Nanobody edits against a bacterial acyl carrier protein

The starting design is a 121-residue nanobody that sits against a mostly helical face of a bacterial acyl carrier protein.

Target sequence: MNNDVFEKVQAIIVEQFEKDPQEVTRDKLLVEDLELDSLDMFDFVCALEKEYDFHFEREMGSSVGTVGDIVEQLEQHLSK

Starting nanobody: QVQLVESGGGLVQAGGSLRLSCAASGFTSDNYFMAWYRQAPGKEREWVAAISRRRGTIRYADSVKGRFTISRDNAKNTVYLQMNSLKPEDTAVYYCNVGELVSGINFEEYWGQGTQVTVSA

Here is the predicted structure of the unmutated complex.
Amino acid sequence: MNNDVFEKVQAIIVEQFEKDPQEVTRDKLLVEDLELDSLDMFDFVCALEKEYDFHFEREMGSSVGTVGDIVEQLEQHLSK
Amino acid sequence: QVQLVESGGGLVQAGGSLRLSCAASGFTSDNYFMAWYRQAPGKEREWVAAISRRRGTIRYADSVKGRFTISRDNAKNTVYLQMNSLKPEDTAVYYCNVGELVSGINFEEYWGQGTQVTVSA
Repeated sequence: MNNDVFEKVQAIIVEQFEKDPQEVTRDKLLVEDLELDSLDMFDFVCALEKEYDFHFEREMGSSVGTVGDIVEQLEQHLSK
Repeated sequence: QVQLVESGGGLVQAGGSLRLSCAASGFTSDNYFMAWYRQAPGKEREWVAAISRRRGTIRYADSVKGRFTISRDNAKNTVYLQMNSLKPEDTAVYYCNVGELVSGINFEEYWGQGTQVTVSA
């Protein structure tokens, strides 16, 4: 399995929110586990949309809870 | 229904100070941030500052850092923007904005009607 998207998403979380890289895994919940508040989440989504030059559609965004969910959405976008 | 009411704008000489307020009502959660944007005539709207409701995380645009201070009173559901050392370049309509995290990574946005700040040379 290709981990390029996961590694980039992990790096953004680690760098922007000063998290331990080992704590940022696919199963971690963005809000409950990584403790991103509303403003952190807003900044995170903006950083992702800039990095991948796209916009999360509302239906895509509503299904996201974990780091892994983000990675899956981005991988689907890239395979288009 | 969410409502945002700005106040505190006006005319001030360069070097002066103003304090803007934005009172919010109608939220059912604390999963939101409040922000200020501004728009000068003929220019694009630009973000100024933000503060989150839950943890009080604060962000500033570089152009105002050190001169403006955002703060909150959660009991009144109000945020303030203290603007010091004002410059003519700060002249704009200032808008209160709320971003509420509603599901997954989706936000709902709410905007006030704006308050005019005019800084004379």

Numbering is sequential along each chain, not by an antibody scheme. The structures and binding outcomes here are all computed, not measured.

In CDR1, Y32 and F33 hydrogen-bond to target S38 through backbone, and F33 rests against target S38, L39 and F42. CDR2 surrounds target L39, with S52, R55, T57 and R59 addressing the target's acidic D37, D40 and D43. CDR3 sets I105 among hydrophobic target residues, lays F107 across target M41 and F42, and pairs E108 with target R58. Each round edits the baseline, the best design so far.

1. Y32K+R59Q shows a predicted loss in affinity. K32 keeps the backbone hydrogen bond to target S38. Q59 still meets target L39, but trades salt bridges with target D40 and D43 for a hydrogen bond to D43. Losing charge beside these acids is a plausible cause, though K32 may contribute. The starting design remains the baseline.

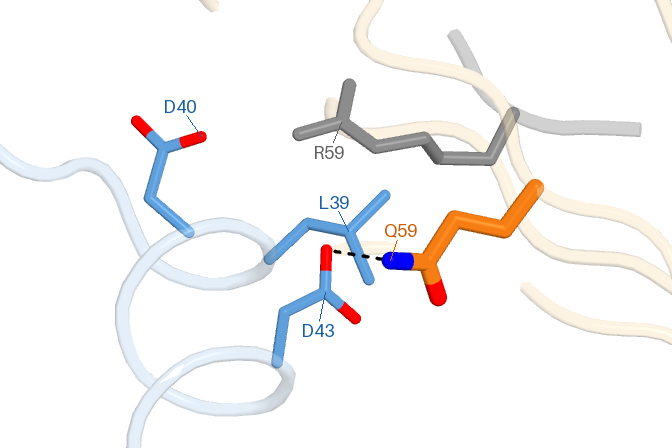
R59Q beside target L39, D40 and D43, with the old side chain gray, the new one orange and target residues blue. In every panel, a dashed line is a polar contact in that particular model; only those that persist from model to model count as bonds in the text.

2. R54K+R55P appears to leave predicted binding about the same. R54 has no steady contact, and K54 only grazes target D37. P55 stays against D37 but gives up the salt bridges to target D37 and D40, which suggests they are dispensable, at least alongside K54. Neither edit is kept.

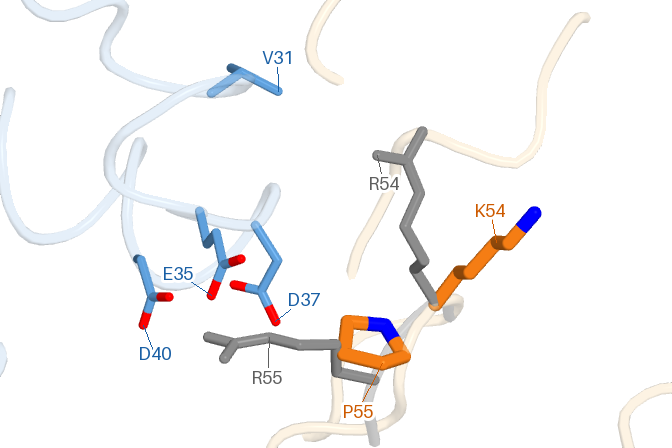
R55P and R54K with target V31, E35, D37 and D40.

3. The expected effect of T57I+I105M on affinity is detrimental. Without a hydroxyl, I57 cannot hydrogen-bond to target D37, and it also leaves target L39. M105 fills much the same hydrophobic pocket, adding target F44 and keeping the backbone hydrogen bond to target G61. The lost polar bond or methionine's greater flexibility could be responsible. The baseline stands.

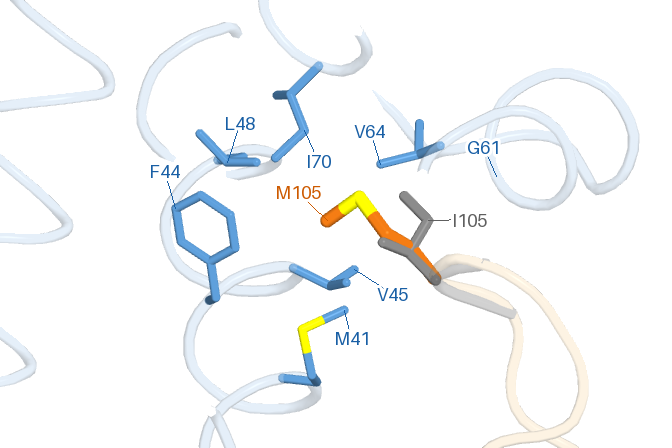
I105M among target M41, F44, V45, L48, G61, V64 and I70.

4. With F107M+E108W, modelled affinity worsens sharply. M107 retains target S38 and F42 but loses target M41 and the backbone hydrogen bond to target R58. W108 merely brushes R58, where glutamate forms a salt bridge. Removing a broad ring and a complementary charge together probably loosens this stretch of CDR3, and both edits are dropped.

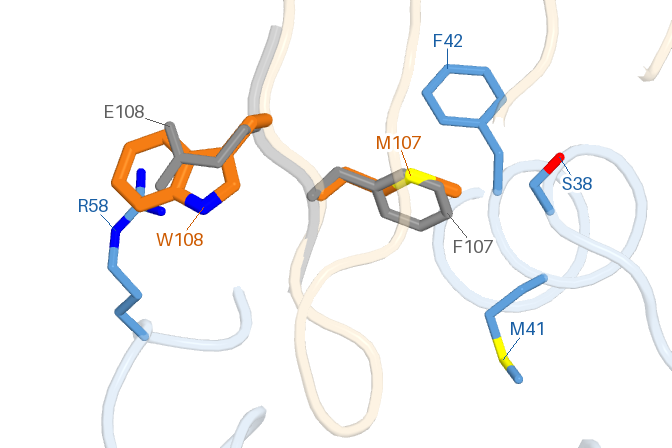
F107M and E108W with target S38, M41, F42 and R58.

5. When T57H+N106Y is introduced, the predicted complex is weaker. H57 hydrogen-bonds to target D37 and D40 but leaves target L39, while binder R55 loses its salt bridge to D40. Y106 still hydrogen-bonds to target R58, though no longer to its backbone, and shifts from target G61 to S62. The larger side chains may fit less well despite their new contacts. The baseline is unchanged.

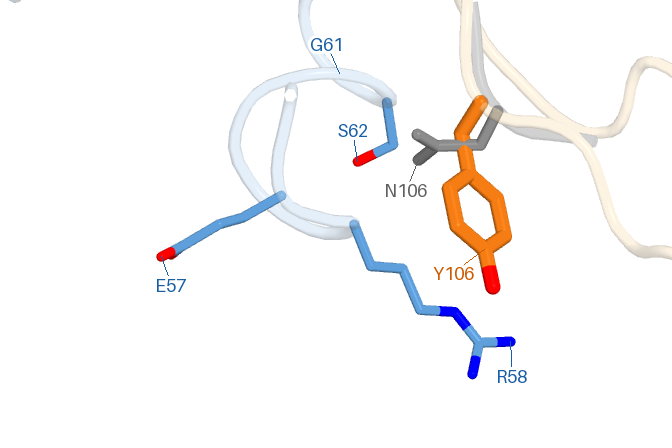
N106Y with target E57, R58, G61 and S62.

6. Following N31G+L101K, the nanobody is expected to bind far less tightly. Position 31 only skims target S38 either way. L101 leans on target M41, whereas K101 hardly reaches it or target V31, and a charge is probably ill suited to that greasy surface. Binder F33 also loses its backbone bond to S38, although binder E109 gains contact with target F42. The pair is discarded.

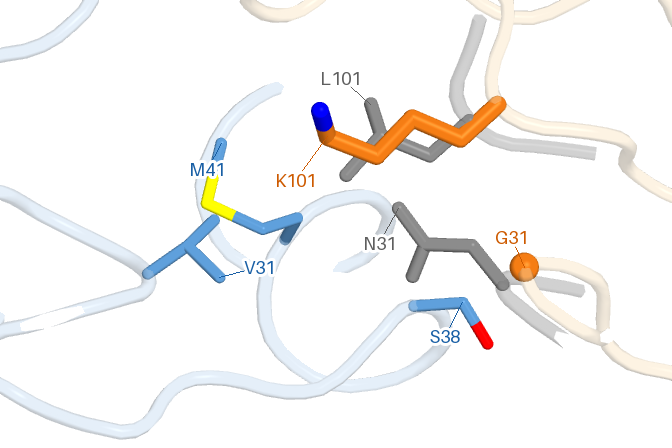
L101K and N31G with target V31, S38 and M41.

7. F33L+E108L brings a large predicted loss in affinity. The model cannot place this variant reliably, so its contacts are unknown. The edits remove the ring against target S38, L39 and F42 and the acid paired with target R58, and either loss might unsettle the complex. Neither goes forward.

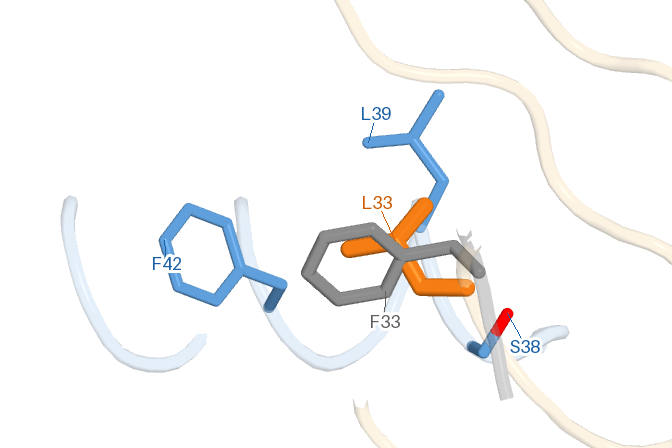
F33L with target S38, L39 and F42.

8. G99L+S103K appears to improve binding in the model. G99 has no steady contact, whereas L99 reaches target F42, a natural partner for an aliphatic side chain. K103 rests on target S62 just as serine does. The added hydrophobic contact is the likelier explanation, although the edits are not tested apart. Both enter the baseline.

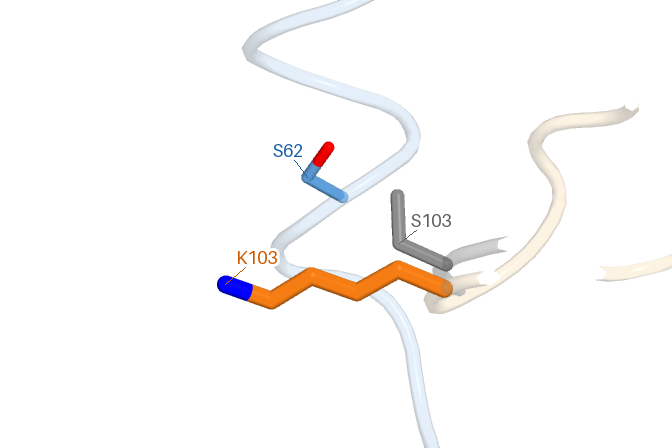
S103K against target S62.

9. The computed effect of N31T+Y32N is unfavorable. In the current baseline, N31 hydrogen-bonds to the backbone of target S38, which the shorter T31 only grazes. N32 keeps its own backbone bond to S38, but binder F33 loses its bond there, suggesting that CDR1 sits less snugly. The baseline holds.

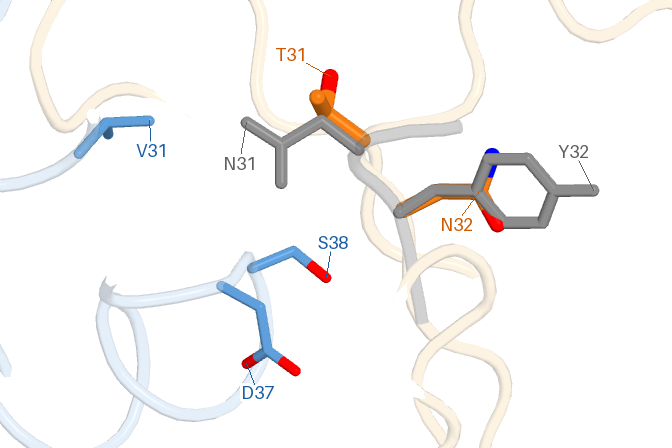
N31T and Y32N with target V31, D37 and S38.

10. With A50V+E108D, predicted affinity improves. A50 makes only marginal contact with target L39 in the baseline, and the larger V50 settles against it. D108 preserves the salt bridge to target R58 on a shorter side chain. Better filling beside L39 and a less flexible ion pair could each help. Both edits are carried forward.

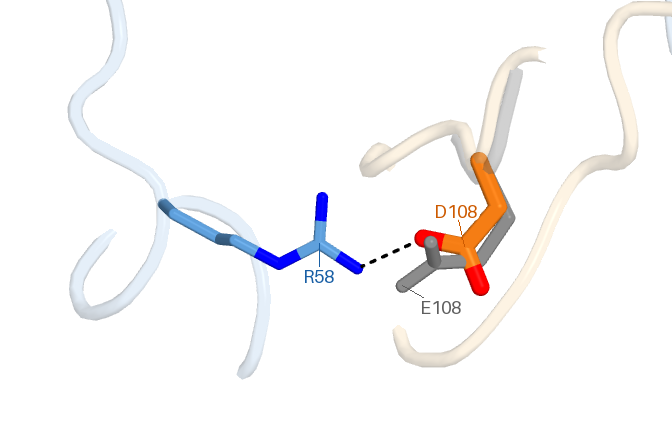
E108D with target R58.

11. Introducing R59G+D108S gives a weaker modelled complex. G59 abandons both the contact with target L39 and the salt bridge to target D43, and neutral S108 scarcely meets target R58. Charge pairing probably matters at one or both sites, consistent with rounds 1 and 4. The baseline keeps R59 and D108.

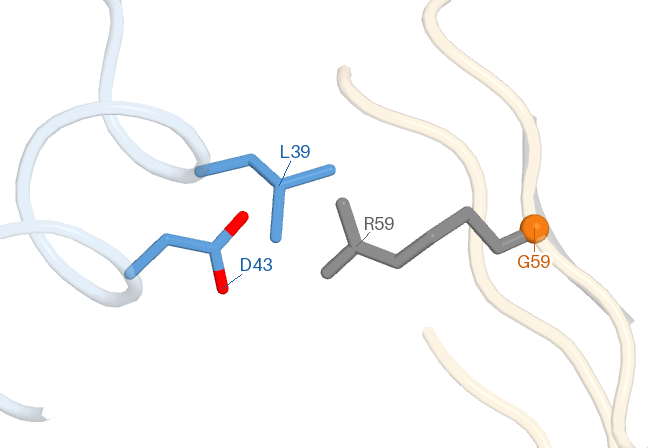
R59G with target L39 and D43.

12. After K103G+N106V, the binder is predicted to hold the target less tightly. G103 has little left to offer target S62. V106 lies against target R58, G61 and S62 but cannot make asparagine's hydrogen bonds to S62 and the R58 backbone, which suggests a role for the amide. Binder L101 also loses contact with target S38. Both edits are set aside.

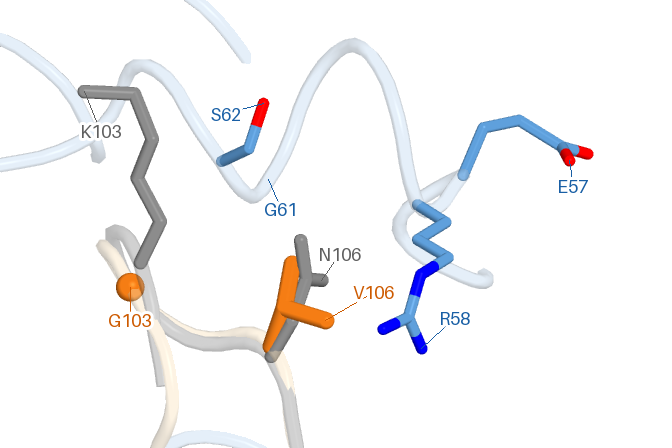
N106V and K103G with target E57, R58, G61 and S62.

13. S52N+G104L shows a steep drop in computed affinity. N52 exchanges a hydrogen bond to target D37 for one to target S38. L104 reaches target L30, V31, M41, V64 and G65, where glycine makes only glancing contacts. Its neighbors shift: binder I105 leaves target M41 for M60, and binder F33 loses its backbone bond to S38. The extra bulk may gain contacts by displacing better ones. The baseline stays.

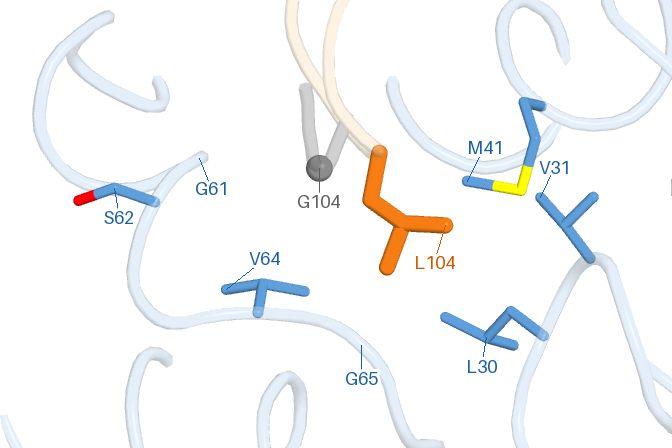
G104L among target L30, V31, M41, G61, S62, V64 and G65.

14. F33L+R55A appears to impair predicted binding severely. L33 still meets target S38 and L39 but loses target F42 and the backbone bond to S38. A55 gives up the salt bridges to target D37 and D40, and binder S52, R54 and L101 also shed contacts. Since round 2 tolerates losing those bridges, suspicion falls more on F33L, though alanine also loses the close contact with D37 that proline retains. Neither edit is adopted.

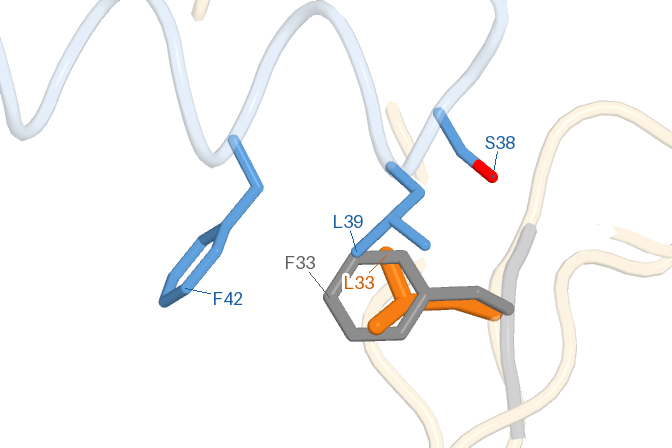
F33L beside target S38, L39 and F42.

15. The expected effect of F33R+F107L is strongly detrimental. R33 keeps the backbone bond to target S38 and the contact with target L39, but leaves target F42. L107, like M107 earlier, loses target M41 and the backbone bond to target R58. Binder N31 picks up target D37, but the flat rings seem hard to replace on this hydrophobic surface. The baseline retains both phenylalanines.

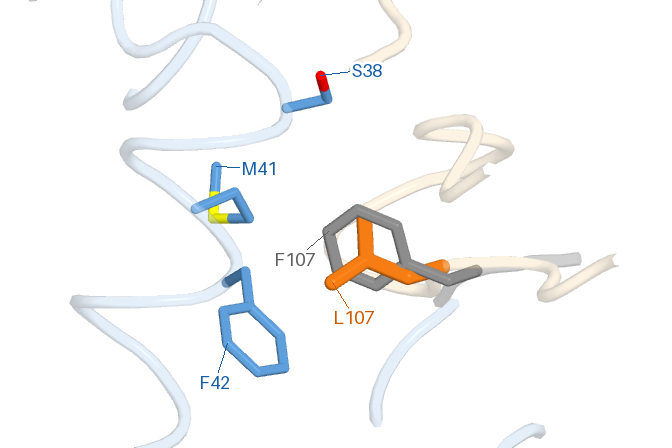
F107L with target S38, M41 and F42.

16. With I105L+N106T, modelled affinity worsens. L105 keeps the backbone bond to target G61 but swaps target M41 for I70. T106 stays against target R58, G61 and S62 without asparagine's hydrogen bonds, while binder R55 gains a backbone bond to target D37. Altered pocket fit or the missing amide could explain the result. The pair is not kept.

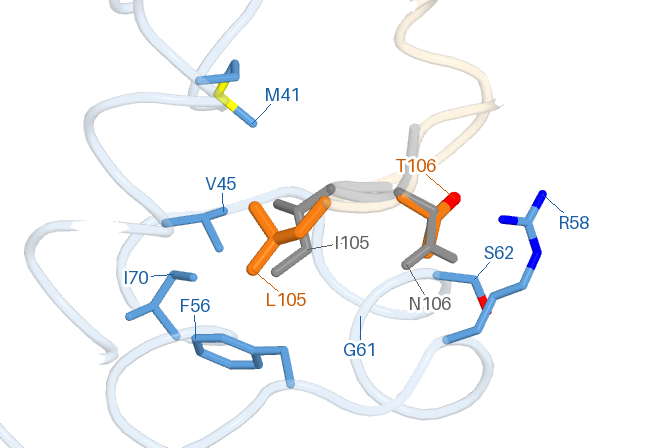
I105L and N106T with target M41, V45, F56, R58, G61, S62 and I70.

The best design overall is the round 10 baseline, A50V+G99L+S103K+E108D. It is predicted to bind better than the start, and its interface is modelled with confidence.

Final nanobody: QVQLVESGGGLVQAGGSLRLSCAASGFTSDNYFMAWYRQAPGKEREWVAVISRRRGTIRYADSVKGRFTISRDNAKNTVYLQMNSLKPEDTAVYYCNVLELVKGINFDEYWGQGTQVTVSA

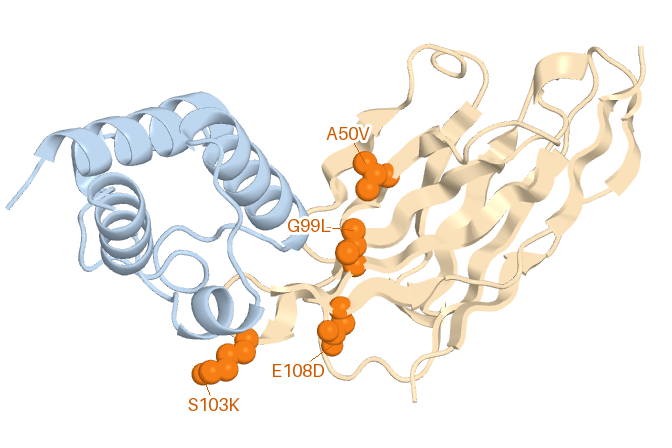
The whole final complex, with the target pale blue, the binder pale orange and side chains that differ from the start as orange spheres.

The predictions favor a hydrophobic center with matched charges at its edges, although paired edits leave each residue's share uncertain. On the binder, that means phenylalanines at 33 and 107 around target F42, isoleucine at 105 in the pocket lined by target M41, V45, F56 and V64, and aliphatic side chains at 50, 99 and 101 against target L39, F42 and M41, respectively. Around these, they favor arginine at 59 for target D43, an acid at 108 for target R58, asparagine at 106 for the R58 backbone, small hydroxyl residues at 52 and 57, and a CDR1 that keeps its backbone bonds to target S38. Binder positions 54 and 55 look more forgiving. The changes to avoid, on these predictions, are replacing either ring, neutralizing 59 or 108, putting a charge at 101, and adding bulk at 52 and 104 together.